# Nanobody substitutions against a Bacillaceae recombinase family protein

Target, a recombinase family protein from Bacillaceae: MENQEIRAAIYCRTTANNYINLYDQQQKLKKYTNKMGITQIEIFQDMVNSQSFKNRPALNQLLQLTYEKQFDVVIIDSLSRISRYVKECEKICNELYKNNVTLIVHDLICGGSLYE

Starting nanobody, numbered sequentially: QVQLQESGGGLVQAGGSLRLSCTVSGRLFSHSILGWFRQAAGKGREFVAAMIWRVGITYHTDSVKGRFTISKDSAKNTMYLQMNSLKPEDTAVYYCAHVDHAIFGISPEEYDNWGQGTQVTVSS

Predicted complex (target, then binder):
């Protein structure tokens, strides 16, 4: 209830032509975000193939917008969605921290032993 | 340097209510994360609920959703856990915990500072 003015960004990423996975990821994260009472949601999504793995325009746009103080939280399915490389994940997390943006990682929350 | 002190535990009948408090000494930032964990006898610490301090986003584990409500009083630097419709399986030592971290987490290993705990006992 007090969360309805929170500005959230959902970031999704999958391989090229995997539209079903992207849609499922988006729907899962939307439901999760709505359960937290967040209604101001913007969705960013990338489809990456093996030859364009480094080309992530939606992630780059999202990071620029967090630098411009447009979001309070970023929601992703797993850390691998933003990078498979630990150092890049650390850099991104540090940028989010400096800009007062909390990263919510659905996989880390839903990884409890009783349910998985 | 953040220090945490829990209070409000006690003995209560099933179906009753308690409110726990966690008073924080030290500075809390907008991105500070405060959580409630509990530890039943012979078990590890399990996540109950957490909040992102300034923005007010909260998350509750499924077993307490609808029964427990996390809240705060910013002027008193205090987080609360309102526990309603208590069940014997809610019996545990309840801990508050704190971390200044970019990632919202529910694992005890993600939290740096802990209170000493307060006992909640629910009799049938």
């Amino acid at each position: 209830m007090e969360n309805q003015e929170i500005r959230a960004a959902i970031y999704c990423r999958t391989t090229a032509n995997n539209y079903i996975n992207l849609y499922d990821q988006q729907q899962k994260l939307k439901k999760y975000t709505n359960k937290m009472g967040i209604t101001q949601i913007e969705i960013f999504q990338d489809m990456v193939n093996s030859q364009s793995f480094k080309n992530r325009p939606a992630l780059n746009q999202l990071l620029q917008l967090t630098y411009e103080k447009q979001f309070d939280v970023v929601i992703i399915d797993s850390l691998s969605r933003i990078s498979r490389y630990v150092k890049e994940c650390e850099k991104i997390c540090n940028e989010l921290y400096k800009n007062n943006v909390t990263l919510i990682v659905h996989d880390l929350i839903c990884g409890g032993s009783l349910y998985e | 340097q953040v220090q945490l002190q829990e209070s409000g535990g006690g003995l209560v009948q099933a179906g009753g209510s308690l409110r726990l408090s966690c008073t924080v000494s030290g500075r809390l930032f907008s991105h500070s994360i405060l959580g409630w964990f509990r530890q039943a006898a012979g078990k590890g610490r399990e996540f109950v609920a957490a909040m992102i301090w300034r923005v007010g986003i909260t998350y509750h584990t499924d077993s307490v959703k609808g029964r427990f409500t996390i809240s705060k009083d910013s002027a008193k630097n205090t987080m609360y856990l309102q526990m309603n419709s208590l069940k014997p399986e809610d019996t545990a030592v309840y801990y508050c915990a704190h971390v200044d971290h970019a990632i919202f987490g529910i694992s005890p290993e993600e939290y740096d500072n802990w209170g000493q705990g307060t006992q909640v006992t629910v009799s049938s």

All structures and binding outcomes here are computed predictions, with no experiment behind them.

1. Carrying Ile103→Tyr, Phe104→Lys and Ile106→Val, the nanobody is predicted to bind more weakly than the start, which remains the working design. In the original CDR3, Ile103 packs against target Cys93 and Leu103, Phe104 against target Ile104 and Ile109, and Ile106 against target Ile109. Phe104 also shares a backbone hydrogen bond with target Leu103. The mutant cannot be placed reliably, perhaps because a hydroxyl and a charge suit this nonpolar surface poorly.

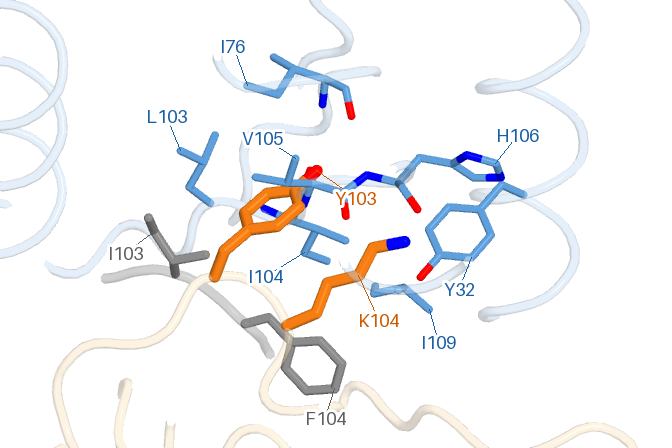
Ile103→Tyr and Phe104→Lys overlaid on the earlier pose near target Leu103, Ile104 and Ile109, with old side chains gray, new ones orange and target residues blue. Each close-up shows one of several predicted models, with close polar atoms joined by dashes; the text follows the consensus of the predictions, so the two can differ.

2. For Ile57→Val, Ala102→Ser and Ile106→Pro, the predicted outcome is a large loss of affinity. CDR2 Ile57 normally nestles among target Ile6, Met36, Ile38 and Val73, while CDR3 Ala102 fits against target Cys93 and Tyr97 and pairs its backbone with target Leu103. No dependable binding mode emerges. Valine's shorter reach, serine's polarity and proline's constraint on the loop beside target Ile109 could each contribute.

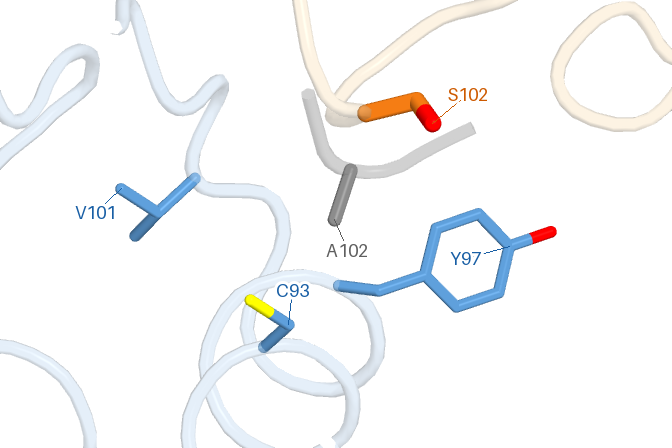
Ala102→Ser beside target Cys93, Tyr97 and Val101.

3. His31→Asn, Ile106→Val and Glu110→Asp make a predicted winner, and all three enter the working design. In CDR1, His31 hydrogen-bonds to target Tyr97 and Asn100, whereas the smaller asparagine rests against both and bonds to the backbone of that tyrosine. Val106 keeps the contact with target Ile109, and neither acid at binder position 110 engages the target steadily. A better polar fit at position 31 is plausible, but the substitutions are not tested separately.

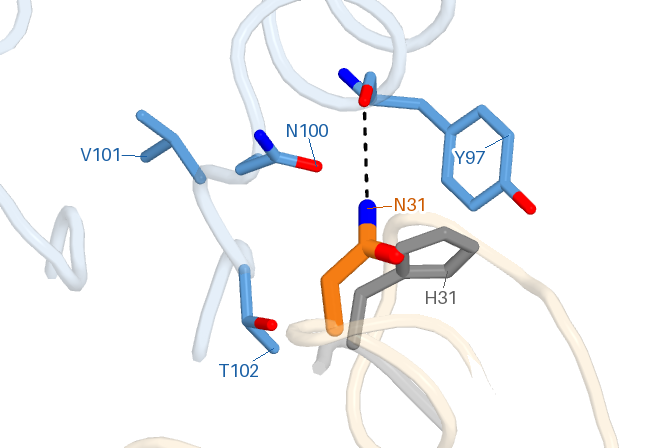
His31→Asn with target Tyr97, Asn100, Val101 and Thr102.

4. As a variant of the working design, Val99→Ile is a weaker predicted binder and is dropped. Neither side chain at this CDR3 position makes a lasting target contact. However, binder Asp100 loses its packing against target Tyr97, and binder Ala102 its packing against target Cys93. The extra bulk may shift the neighboring stretch of loop.

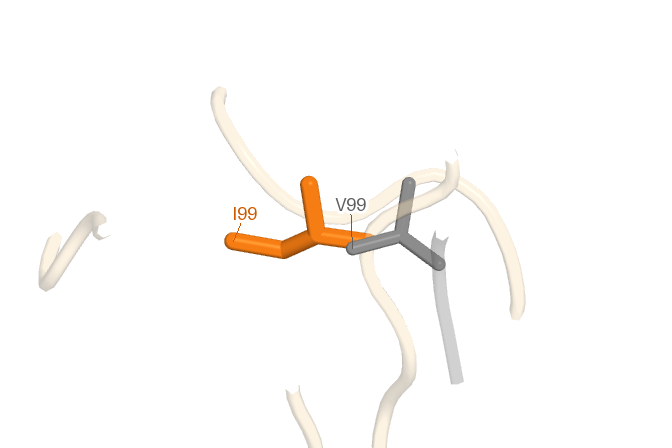
Val99→Ile, with no target residue close enough to draw.

5. With Tyr59→Lys and Phe104→Tyr, the modelled interaction is far weaker than that of the working design. Both original rings, in CDR2 and CDR3 respectively, lie against target Ile109, and the mutant has no trustworthy pose. Lysine brings charge to this hydrophobic patch, and the new tyrosine adds a hydroxyl that would need a partner if buried. Either could be costly.

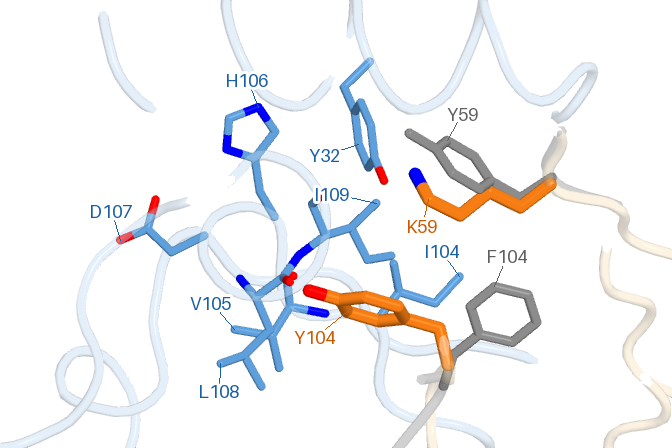
Tyr59→Lys and Phe104→Tyr overlaid on the earlier pose near target Tyr32, Ile104 and Ile109.

6. The prediction for Asn31→Tyr and Val55→Ile is a steep drop in affinity. In the working design, Asn31 sits against target Tyr97 and Asn100, and CDR2 Val55 against target Ile6. Both replacements are larger, and tyrosine removes a compact hydrogen-bonding amide. Crowding is a reasonable guess, although the mutant's placement is too uncertain to show it.

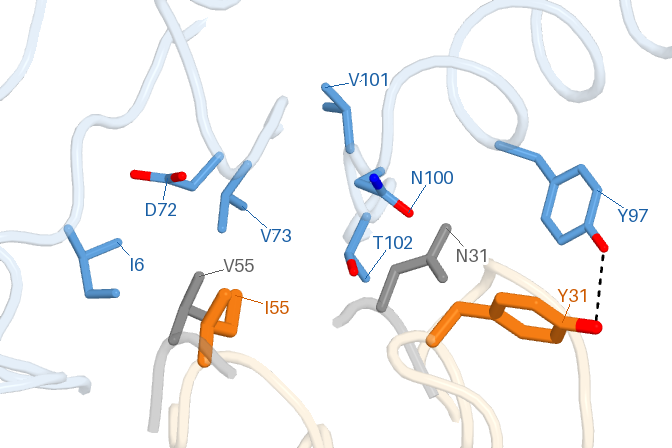
Asn31→Tyr and Val55→Ile with target Ile6, Asp72, Tyr97 and Asn100.

7. Ile33→Tyr, Arg54→Tyr and Val55→Gly lose by a wide margin in predicted binding. Beforehand, CDR1 Ile33 grazes target Thr102, and CDR2 Arg54 forms a salt bridge with target Asp72 while lying near target Arg7. Removing the binder's arginine should ease repulsion from Arg7, but it sacrifices the salt bridge, and glycine has no side chain to offer target Ile6. Without a credible pose, these effects cannot be separated from the added bulk at position 33.

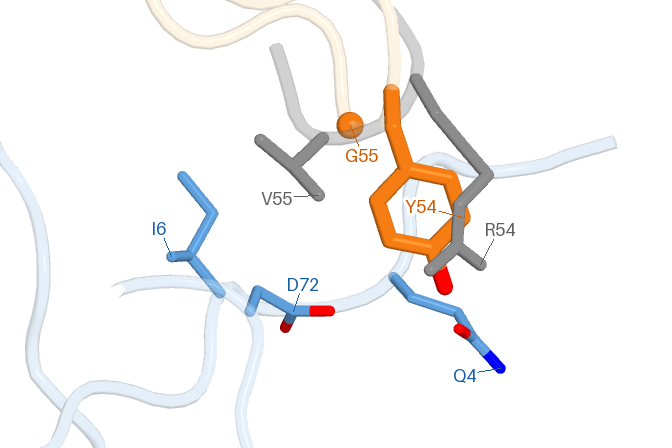
Arg54→Tyr and Val55→Gly overlaid on the earlier pose near target Gln4, Ile6 and Asp72.

8. The His101→Ser mutant is a stronger predicted binder and becomes the working design. Both residues at this CDR3 position only brush target Tyr97. Elsewhere, binder Ser30 gains packing against target Asn100, while binder Asp100 loses packing against target Tyr97. A small polar side chain may let the loops settle better, but this exchange of contacts does not clearly explain the gain.

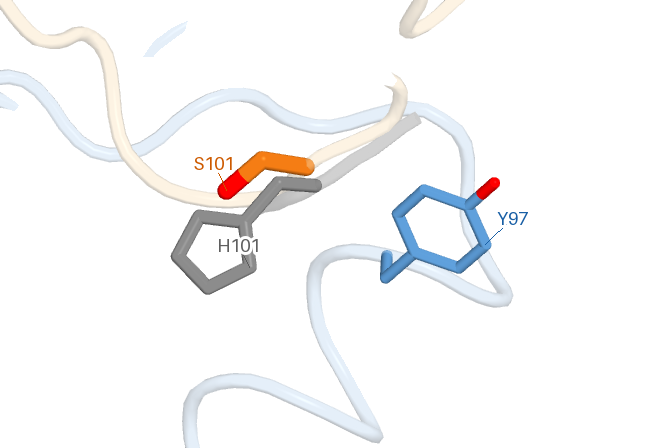
His101→Ser beside target Tyr97.

9. Carrying Ser30→Thr and Ile33→Thr, the nanobody is expected to bind much more weakly than the working design. In CDR1, Ser30 lies against target Asn100 and Ile33 lightly touches target Thr102. The mutant's position on the target is unresolved. An added methyl at position 30 may crowd the target's loop, or a smaller, more polar residue at 33 may support the binder's own loops less well.

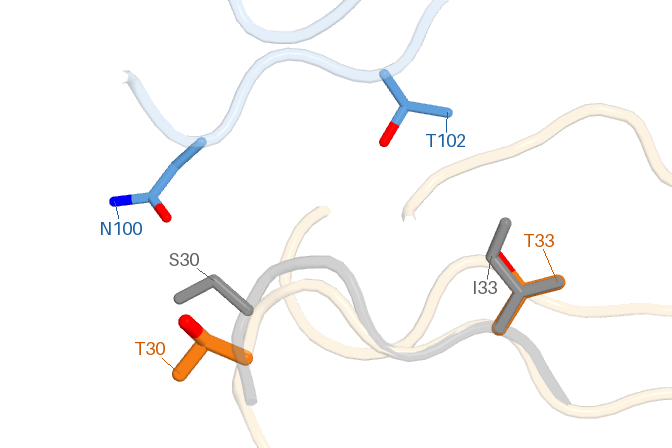
Ser30→Thr and Ile33→Thr overlaid on the earlier pose near target Asn100 and Thr102.

10. For Asn31→Tyr and Val55→Gly, the computed result is a large loss of affinity. At this stage binder Asn31 contacts target Tyr97 and Asn100, and binder Val55 contacts target Asp72. As in mutant 6, no reliable complex forms with tyrosine at 31, suggesting that its ring fits poorly. Both mutants also alter Val55, however, so tyrosine cannot take the blame alone.

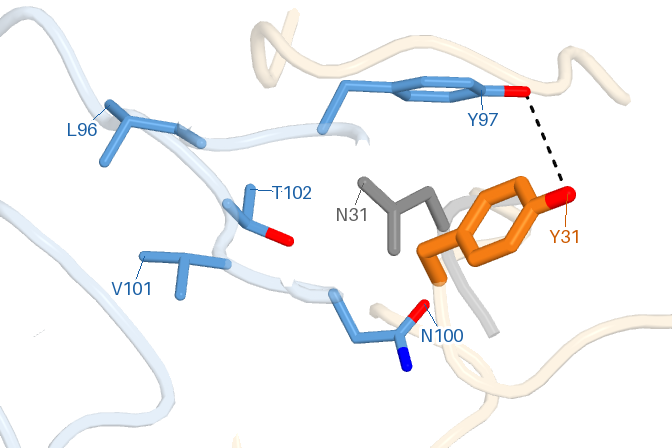
Asn31→Tyr among target Leu96, Tyr97, Asn100 and Thr102.

11. Asp100→Gly is a predicted loser against the working design. This CDR3 residue makes only glancing contact with target Tyr97 before and after, so the contacts do not account for the result. Glycine may make the loop more flexible and costlier to order on binding.

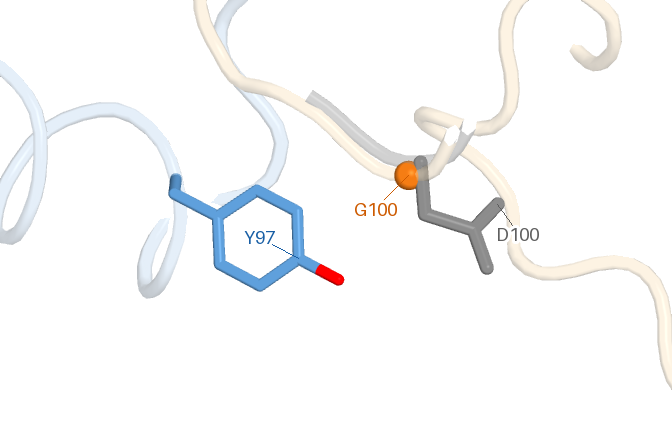
Asp100→Gly beside target Tyr97.

12. The mutant with Gly105→Ile and Asp110→Tyr is a stronger predicted binder, and both substitutions are carried forward. Neither CDR3 position holds a steady target contact before or after. Yet hydrogen bonds appear elsewhere, from binder Ser30 to target Asn100, binder Asn31 to target Thr102, and binder Asp100 to target Tyr97. The effect therefore looks indirect: replacing glycine may stiffen the loop, and tyrosine may improve packing within the nanobody. Their separate contributions are unknown.

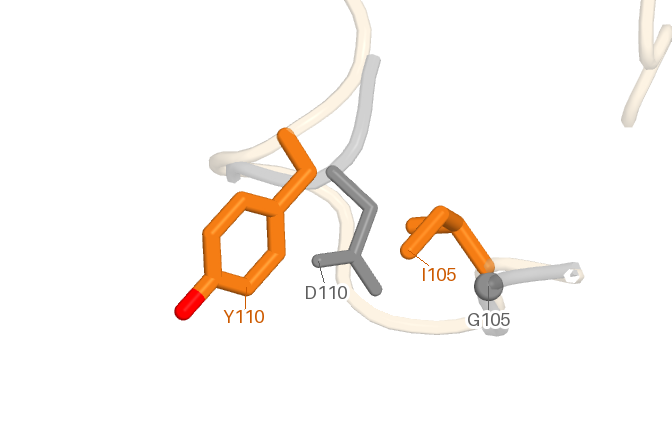
Gly105→Ile and Asp110→Tyr, with no target residue close enough to draw.

13. With Val55→Met, Ala102→Tyr and Phe104→Leu, the modelled interaction is far weaker than the working design's. Met55 keeps target Ile6 but trades target Asp72 for Val73, and Leu104 retains the partners of phenylalanine. Tyr102 preserves its backbone pairing but leaves target Cys93 and hydrogen-bonds to target Asn100. Meanwhile, binder Ser30 loses its packing on that asparagine, and binder Asn31 loses its bonds to target Val101 and Thr102. The large ring may displace CDR1, though the other substitutions could share the cost.

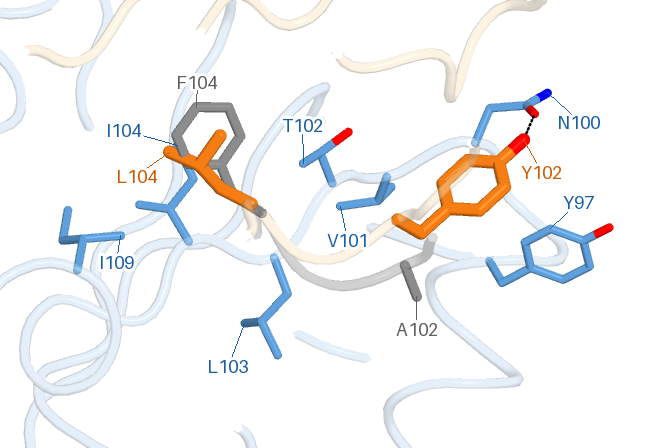
Ala102→Tyr and Phe104→Leu with target Tyr97, Asn100, Leu103 and Ile109.

14. The predicted outcome for Ile57→Trp, Thr58→Leu and Ser101→Gly is a loss of affinity. Trp57 stays in the hydrophobic patch, exchanging target Val73 for target Ile104. Where Thr58 skims target Met36, Leu58 makes a backbone hydrogen bond to target Asn3, and position 101 still only grazes target Tyr97. Binder Asn31 swaps its bonds to target Val101 and Thr102 for one to the target Tyr97 backbone, and replaces Ser30 in packing against target Asn100. The new contacts apparently do not repay the disturbance to CDR1.

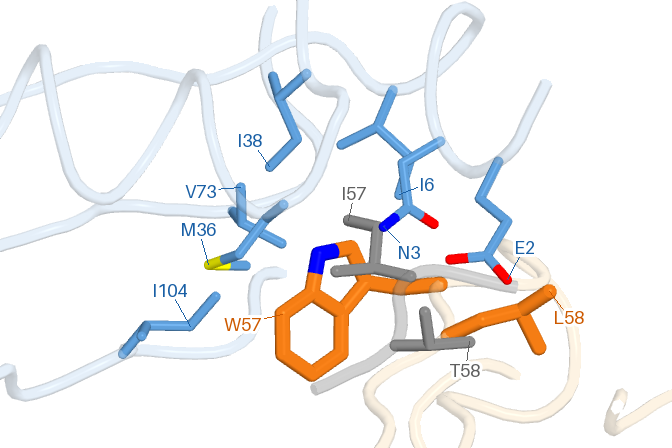
Ile57→Trp and Thr58→Leu with target Asn3, Ile6, Met36, Val73 and Ile104.

15. Ile52→Leu, Thr58→His and Phe104→Gln lose heavily in predicted binding. In the working design, CDR2 Ile52 leans on target Thr102, Thr58 just reaches target Met36, and Phe104 covers target Ile104 and Ile109. No convincing pose remains. A polar glutamine seems a poor match for those isoleucines, but altered branching at 52 or a ring at 58 may also matter.

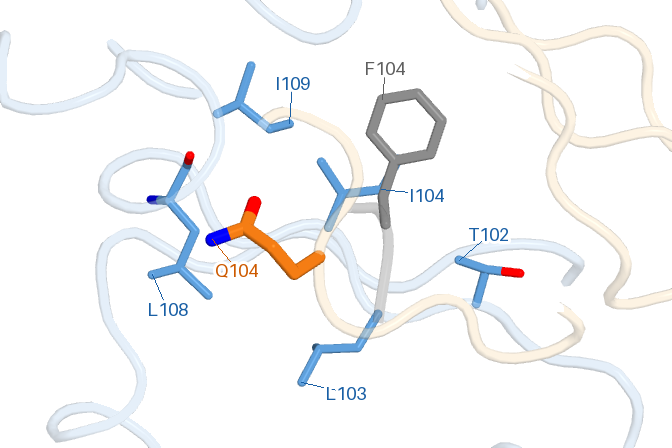
Phe104→Gln overlaid on the earlier pose near target Leu103, Ile104 and Ile109.

16. As a variant of the working design, Asp100→Thr is a much weaker predicted binder. Binder Asp100 now both packs against and hydrogen-bonds to target Tyr97, while the mutant cannot be placed with confidence. Since glycine also does worse, at a stage when that bond is absent, aspartate probably helps shape CDR3 as well as accepting a hydrogen bond.

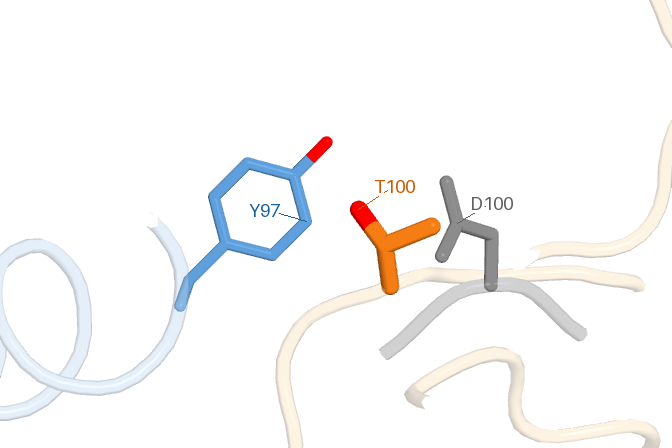
Asp100→Thr beside target Tyr97.

17. Carrying Arg54→Phe and Ile57→Asn, the nanobody is predicted to bind far more weakly. The working design's Arg54 pairs with target Asp72 and hydrogen-bonds to the backbone of target Asn100, neither of which a phenyl ring can do. Asn57 would put an amide among target Ile6, Met36, Ile38 and Val73. Both sites appear chemically mismatched, although the mutant's pose is uncertain.

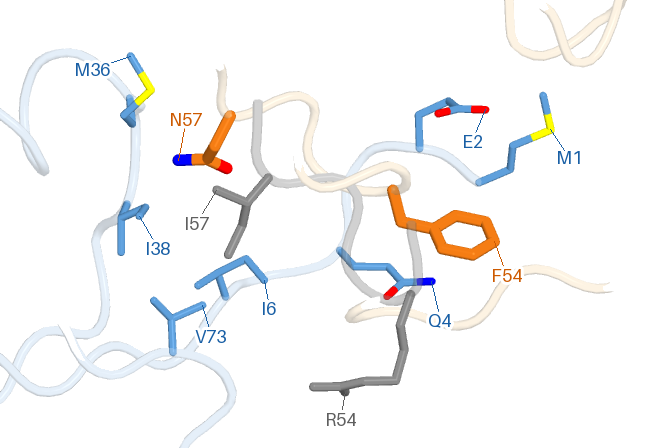
Arg54→Phe and Ile57→Asn with target Gln4, Ile6, Met36, Ile38 and Val73.

18. For Arg54→Gly, Thr58→Asp and Ser101→Pro, the prediction is a large loss of affinity, so the working design stands. Glycine removes the salt bridge to target Asp72, aspartate brings charge near target Met36, and proline restricts CDR3 near target Tyr97. Any of these could explain why no well-defined complex emerges.

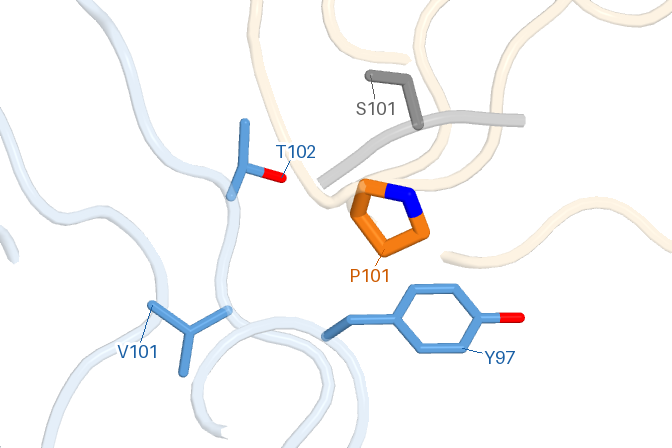
Ser101→Pro with target Tyr97, Val101 and Thr102.

The best design overall is mutant 12, which accumulates His31→Asn, His101→Ser, Gly105→Ile, Ile106→Val and Glu110→Tyr (by way of aspartate). Its interface is modelled with confidence, and its predicted binding is far better than that of the start.

Final nanobody: QVQLQESGGGLVQAGGSLRLSCTVSGRLFSNSILGWFRQAAGKGREFVAAMIWRVGITYHTDSVKGRFTISKDSAKNTMYLQMNSLKPEDTAVYYCAHVDSAIFIVSPEYYDNWGQGTQVTVSS

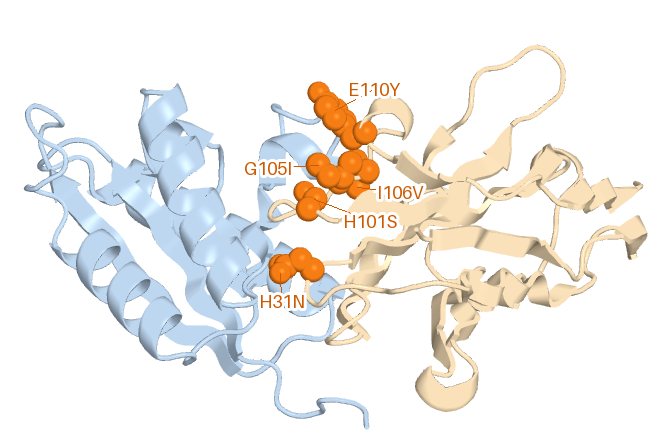
The final complex, with the target pale blue, the binder pale orange and side chains that differ from the start as orange spheres.

The predictions favor a binder whose CDR3 pairs with the target strand at Leu103 through the backbones of Ala102 and Phe104, with nonpolar side chains around it. Small Ala102 and aliphatic Ile103 meet target Cys93, while Phe104, Val106 and Tyr59 cover target Ile109. In CDR2, Ile52 rests on target Thr102, and medium-sized Val55 and Ile57 suit the patch around target Ile6.

The favored polar contacts come from compact Ser30 and Asn31 along target residues 100–102, positive Arg54 opposite target Asp72, and Asp100 at target Tyr97. Serine at binder position 101 and the pair Ile105 and Tyr110 help despite little or no direct contact.

The predictions disfavor replacing binder Asp100 or enlarging Val99 to isoleucine. On the less certain evidence of combined substitutions, they also argue against losing Arg54, placing tyrosine at 31 or 102, adding polarity at 57 or 104, and introducing proline into CDR3.